# Mutating a nanobody against a FeoA-like domain

How can a nanobody fit a surface that mixes greasy side chains, charges and the bare backbone of a strand? Covering the hydrophobic parts is favorable, but polar groups that lose their water need new partners. That is the problem posed by this ferrous iron transporter FeoA-like domain-containing protein from Alphaproteobacteria.

Target: MNMTTPVSTLREGFKGIVKNIDLEPIMKKRLIELGITPETKLTVVNKQKSGYMIIATENFKLAFDSYIAKHIIVQPIN

Starting nanobody: DVQLVESGGGLVNPGGSLRLSCAASGRTFSRLVMGWFRQAPGKEREFVVAIYPGGDTNDAVSLEGRFTISRDNAKNTVYLQINSLRPEDTAVYYCASVDGARARLVVLPSDYDYWGQGTLVTVSS

A model of the two together, with the target as the first chain:
Amino acid sequence: MNMTTPVSTLREGFKGIVKNIDLEPIMKKRLIELGITPETKLTVVNKQKSGYMIIATENFKLAFDSYIAKHIIVQPIN
Amino acid sequence: DVQLVESGGGLVNPGGSLRLSCAASGRTFSRLVMGWFRQAPGKEREFVVAIYPGGDTNDAVSLEGRFTISRDNAKNTVYLQINSLRPEDTAVYYCASVDGARARLVVLPSDYDYWGQGTLVTVSS
């Protein structure tokens, strides 16, 4: 099944391929500037109790707040 | 409204370590995102690491975890611990800040409102 889910639902150590970014245009443009576009692979490094997640991309390890993490839609990969 | 003063730069041998400090004044320090950038001769300013009010960090993957940021809210100071220094780490290191309430994914120079003057780190043989 090619199910998609917010990146916020993935467990630590799991990866997903970005399929959609359901955020306002300014934030969407922001993520694109950082290299987060459809078909980009993201890795969940860890999840904080505060609701922040550390997500690794090619160039950065980023601290995503829960609002951003709930709106980046990924297809999980094993 | 925020003033930042870096210190701790100097000449170090390869493989050595150095701790930089950035003293902040002005606005409530505990609510700021604090970051470090560096600029090597002939290069553009490059992101090193940043720390949010809650302690979460952004960092550059290419620096291989050799750069650790920490903050002491009681002293209004942020630190950069640099380990396993290499000649390519030679640069002016800049402290920067932005209000944490408005800041998301702050890894570009344009994301930061306030800047220090910089402190020079030179790694020699």

All structures here are modelled, and every verdict on binding is a prediction from those models rather than a measurement. Residues are numbered sequentially along each chain, not by an antibody scheme. Each mutant is built on the running best and compared with it, and mutations are always in the nanobody.

## Y52N

Problem: What happens when Y52N puts a small amide in place of a CDR2 tyrosine?

Solution: The mutant is predicted to bind worse. The original ring packs on target A63, which asparagine may be too short to reach. The model cannot place the mutant reliably, so the starting design stays.

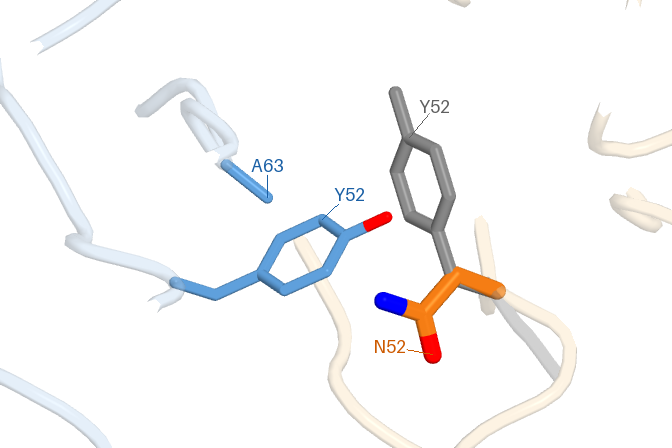
Y52N overlaid on the earlier pose near target Y52 and A63, with the old side chain gray, the new one orange and target residues blue. These views use one predicted model apiece and draw its polar contacts as dashes; the text follows the consensus of the predictions, so the two can differ.

## D56N

Problem: How does the design fare when D56N neutralizes a CDR2 aspartate?

Solution: It comes out ahead in the prediction and becomes the running best. The aspartate rests against target Q48 and Y52. Asparagine keeps the tyrosine contact and hydrogen-bonds to Q48, plausibly because an amide can donate as well as accept.

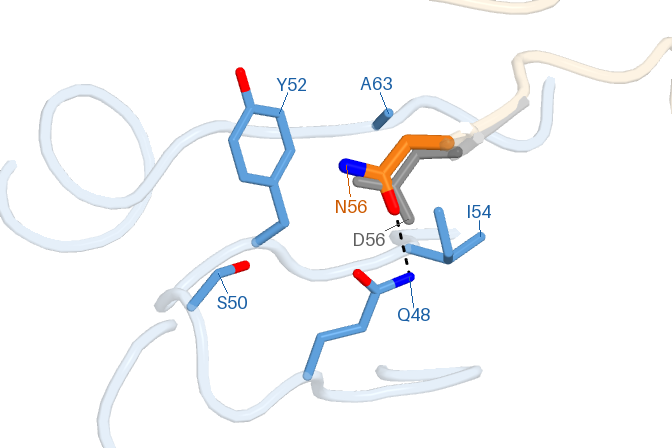
D56N with target Q48, S50, Y52, I54 and A63.

## Y52P

Problem: What does proline do in CDR2, as Y52P?

Solution: Predicted binding is reduced, and the mutation is dropped. The tyrosine now only grazes target A63, so its value may lie partly in supporting the loop, which proline could distort. No dependable pose emerges to check this.

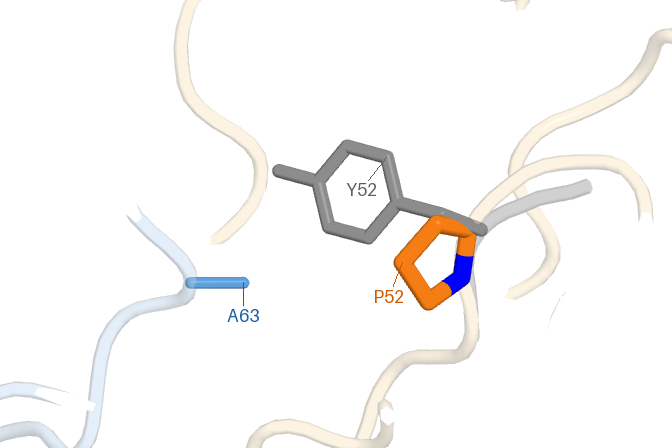
Y52P overlaid on the earlier pose beside target A63.

## V107S

Problem: Can V107S trade a CDR3 valine for a polar serine?

Solution: The calculation disfavors the swap. Valine lies against target L34 and F60, hydrophobic neighbors with little to offer a hydroxyl. That mismatch is a likely cause, though the mutant's placement is uncertain. Valine stays.

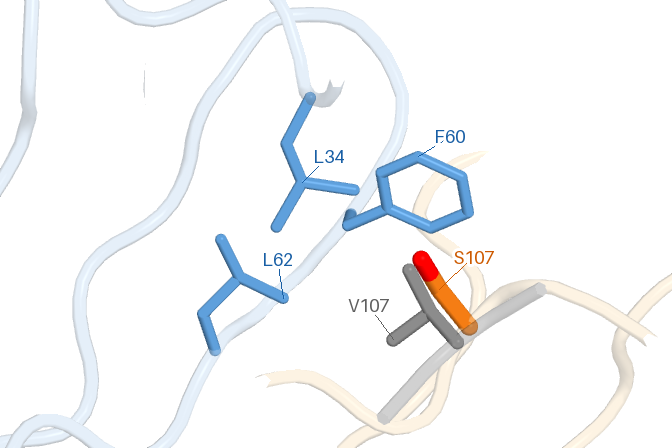
V107S overlaid on the earlier pose among target L34, F60 and L62.

## A103S

Problem: What follows when A103S adds a hydroxyl in CDR3?

Solution: Predicted binding is greatly improved, making this the running best. Alanine has no steady target contact, and serine only brushes target R30. Elsewhere, nanobody N56, R104 and L108 gain packing on target A63, Y67 and E33 respectively, while nanobody L105 loses target L62. The benefit may come from a resettling of the loops.

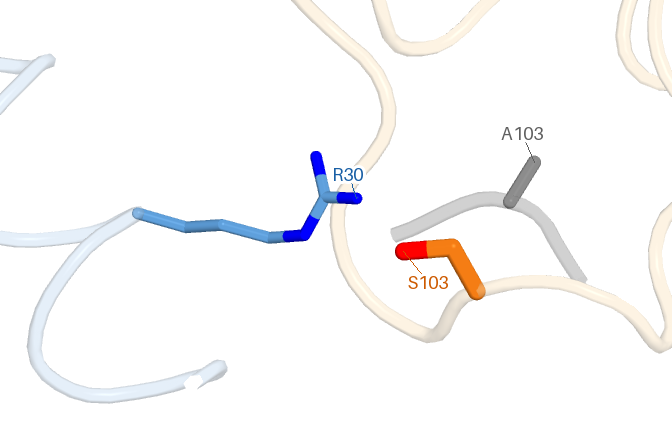
A103S beside target R30.

## V106I

Problem: How does V106I, one extra carbon in CDR3, affect the design?

Solution: The mutant falls far behind in the prediction and is set aside. Valine makes no lasting contact, whereas isoleucine just reaches target R30, and nanobody R104 gains packing on target D65. These small changes do not explain so large a setback.

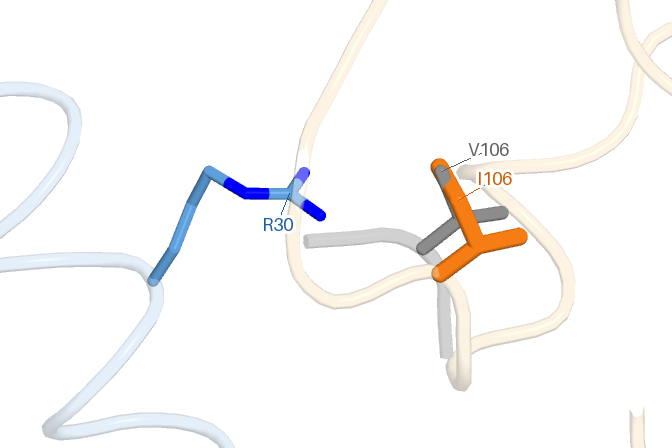
V106I beside target R30.

## Y52L

Problem: Can leucine stand in for the CDR2 tyrosine, as Y52L?

Solution: The mutant is predicted to bind much worse, and tyrosine stays. The ring's contact with target A63 is slight, yet without it the model finds no convincing arrangement. Alongside the asparagine and proline results, this suggests that its shape matters beyond simple hydrophobicity.

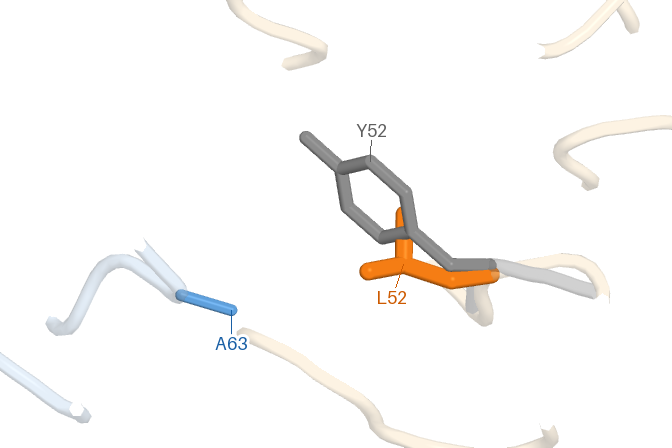
Y52L overlaid on the earlier pose beside target A63.

## P109D

Problem: What comes of P109D, which replaces a CDR3 proline with an acid?

Solution: The change is computed to be favorable and joins the running best. Neither residue touches the target consistently, but nanobody S103 gains a hydrogen bond to target R30. The effect is probably indirect, perhaps through a freer loop backbone.

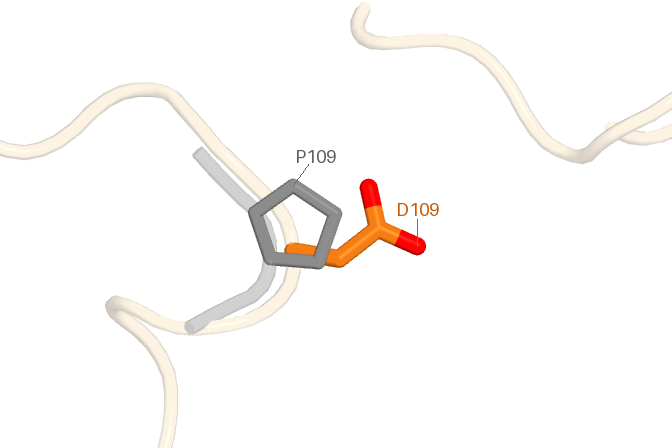
P109D, with no target residue close enough to be drawn.

## V107S on the updated CDR3

Problem: How does V107S fare with S103 and D109 in place?

Solution: It is strongly disfavored by the calculation and is not kept. Valine still sits on target L34 and F60, and the serine mutant again lacks a trustworthy pose. Seeing this in two backgrounds supports a need for nonpolar packing here.

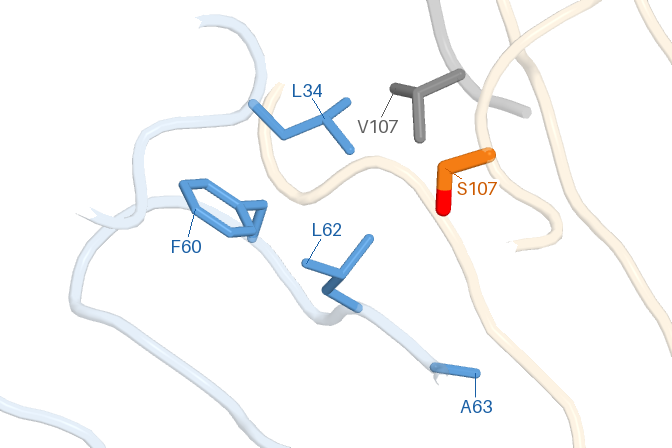
V107S among target L34, F60, L62 and A63.

## N58L

Problem: What if N58L turns a CDR2 amide into a similarly sized hydrocarbon?

Solution: Predicted binding is sharply reduced, so asparagine remains. It packs on target L62 and hydrogen-bonds to the backbone of target A63. Leucine might supply the packing, but its side chain cannot make that bond. The mutant's own contacts are unresolved.

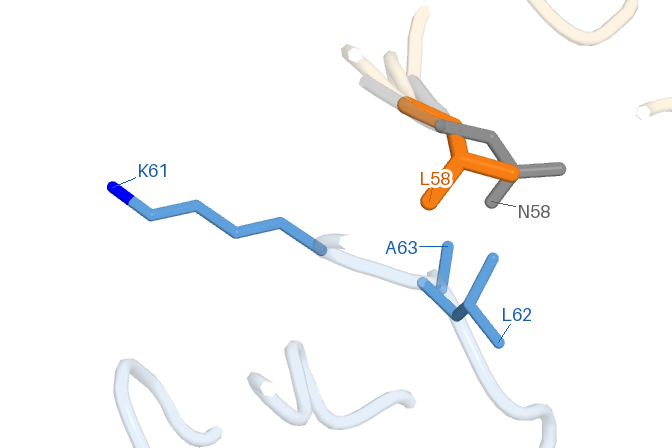
N58L overlaid on the earlier pose along target K61, L62 and A63.

## L105F

Problem: What does an aromatic ring do in CDR3, as L105F?

Solution: The mutant is computed to be highly unfavorable and is discarded. Leucine nestles among target L31, L34 and F64, while its backbone hydrogen-bonds to target R30. A rigid, wider ring may not fit there, although the model settles on no clear pose.

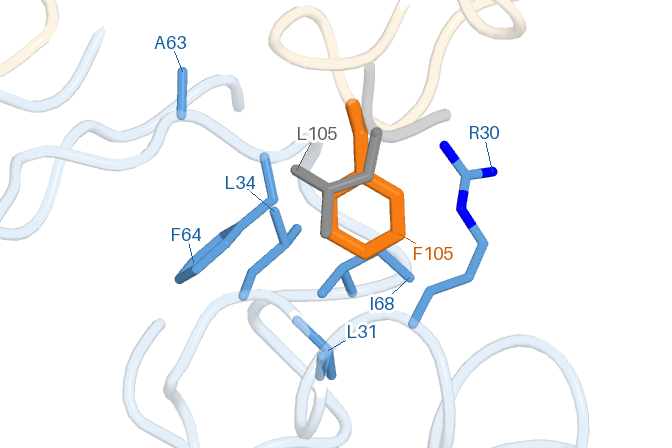
L105F among target R30, L31, L34, A63, F64 and I68.

## N58E

Problem: How does glutamate serve in CDR2, as N58E?

Solution: It comes out far behind in the prediction, leaving the running best as it is. Glutamate is polar but longer, charged and unable to donate a hydrogen bond, so it probably cannot reproduce asparagine's link to the target A63 backbone. Its position remains uncertain.

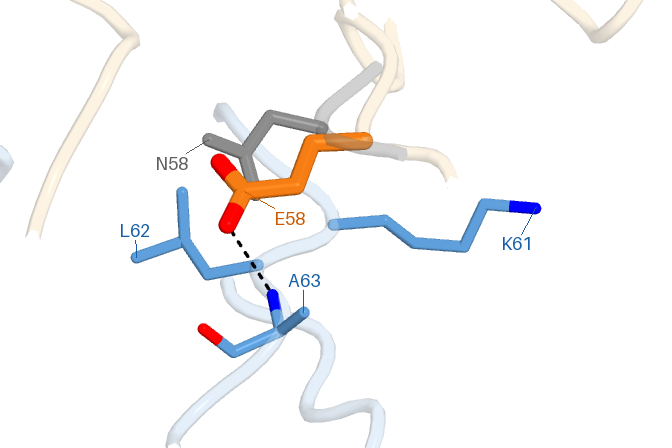
N58E along target K61, L62 and A63.

## G54N and S110Q

Problem: What happens when G54N in CDR2 and S110Q in CDR3 arrive together?

Solution: The pair is favored by the calculation, and both are carried forward. Neither original residue has a steady target contact. The longer Q110 hydrogen-bonds to target E33, N54 lightly touches target Y52, and the nanobody's own Y52 regains packing on target A63. Neither mutation is tested alone, so the credit cannot be divided.

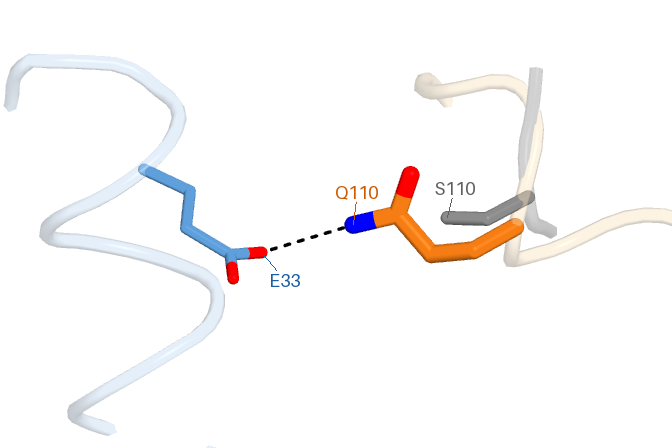
S110Q beside target E33.

## N58V

Problem: Does a compact, branched valine suit CDR2, as N58V?

Solution: The mutant is predicted to bind far worse, with no reliable pose, and is dropped. Like leucine and glutamate, valine lacks the amide that bonds to the target A63 backbone. That shared lack is the simplest reading of all three results.

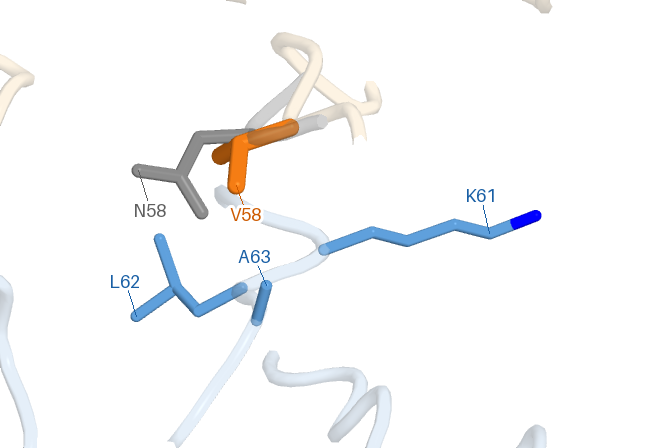
N58V overlaid on the earlier pose along target K61, L62 and A63.

## L108Y

Problem: What is the effect of L108Y, a larger side chain in CDR3?

Solution: Predicted binding drops steeply, and leucine is retained. It lies against target E33 and L34 on the helix. Tyrosine may be too bulky for that spot, though the modelled complex is too uncertain to show a clash.

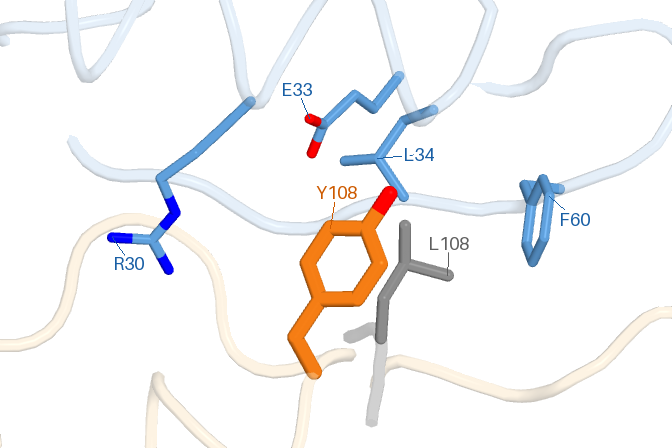
L108Y near target R30, E33, L34 and F60.

## L105M

Problem: Can flexible methionine take over from a CDR3 leucine, as L105M?

Solution: The calculation strongly disfavors it, so leucine stays. Here leucine contacts target M27, L31, L34 and F64, while the methionine mutant cannot be placed with confidence. Both replacements tried are hydrophobic, which suggests that the pocket selects for leucine's branched shape.

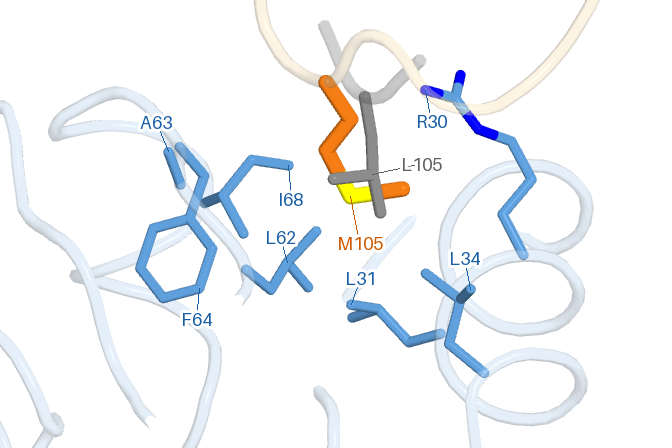
L105M among target R30, L31, L34, L62, A63, F64 and I68.

## R104Y

Problem: What happens when R104Y exchanges a CDR3 charge for a ring?

Solution: The mutant lands well behind in the prediction and is not adopted. Arginine packs on target M27, Y67 and I68 and forms a salt bridge with target D65. Tyrosine keeps only M27. New packing between nanobody D59 and target K61 apparently cannot offset those losses.

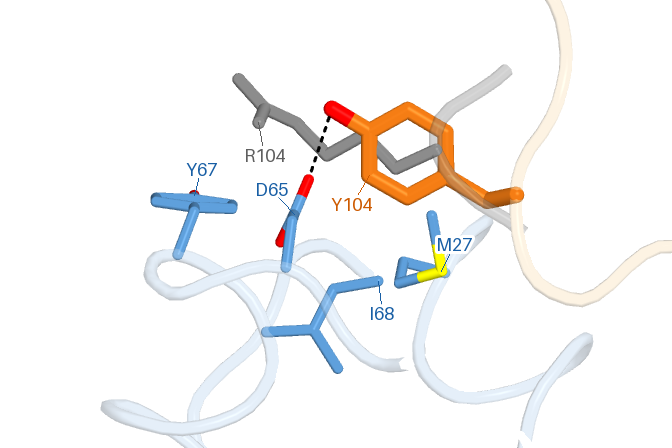
R104Y with target M27, D65, Y67 and I68.

## Y52R and S103Y

Problem: How do Y52R in CDR2 and S103Y in CDR3 fare together?

Solution: The pair is computed to be very unfavorable, and neither is kept. It removes the ring resting on target A63 and adds bulk where serine skims target R30. Either could be responsible, and there is no credible pose to tell them apart.

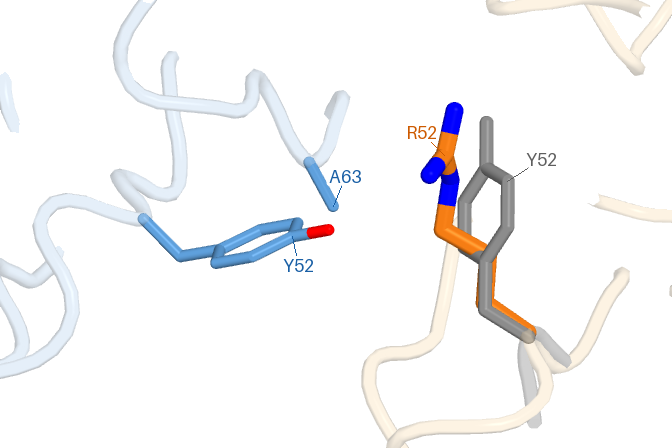
Y52R overlaid on the earlier pose near target Y52 and A63.

## The resulting design

The overall best carries G54N, D56N, A103S, P109D and S110Q. It is predicted to bind far better than the starting nanobody, and its interface is modelled with confidence.

Final nanobody: DVQLVESGGGLVNPGGSLRLSCAASGRTFSRLVMGWFRQAPGKEREFVVAIYPNGNTNDAVSLEGRFTISRDNAKNTVYLQINSLRPEDTAVYYCASVDGARSRLVVLDQDYDYWGQGTLVTVSS

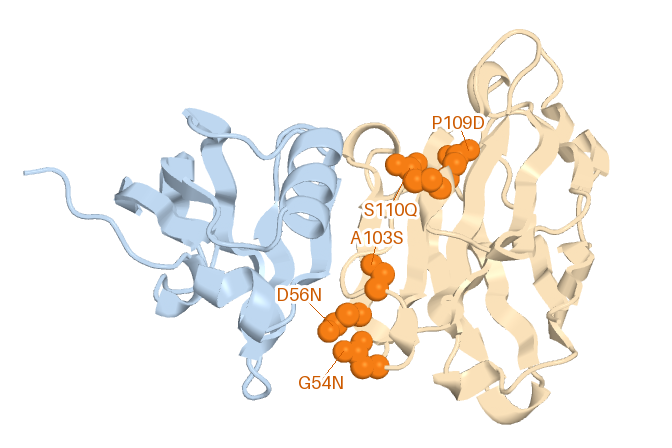
The whole final complex, with the target pale blue, the nanobody pale orange and side chains that differ from the start as orange spheres.

## What this target wants

The predictions favor aliphatic CDR3 side chains on the target's hydrophobic patch: L105 among target M27, L31, L34 and F64, V107 on target L34 and F60, and L108 on target E33 and L34. Around them, nanobody R104 and D111 form salt bridges with target D65 and R30, and nanobody Q110 hydrogen-bonds to target E33.

Along the target's strands, the calculation favors amides at nanobody positions 56 and 58, bonding to target Q48 and the A63 backbone, and tyrosine at nanobody position 52. Nanobody D59 and V61 pair backbone to backbone with target K61 and N59, and framework F47 packs on target F60, although these three are never varied.

The changes to avoid, by these predictions, are replacing nanobody Y52, N58 or R104, making V107 polar, reshaping L105, and enlarging V106 or L108. The computed gains come instead from polar, mostly neutral residues at the edges of an intact hydrophobic core.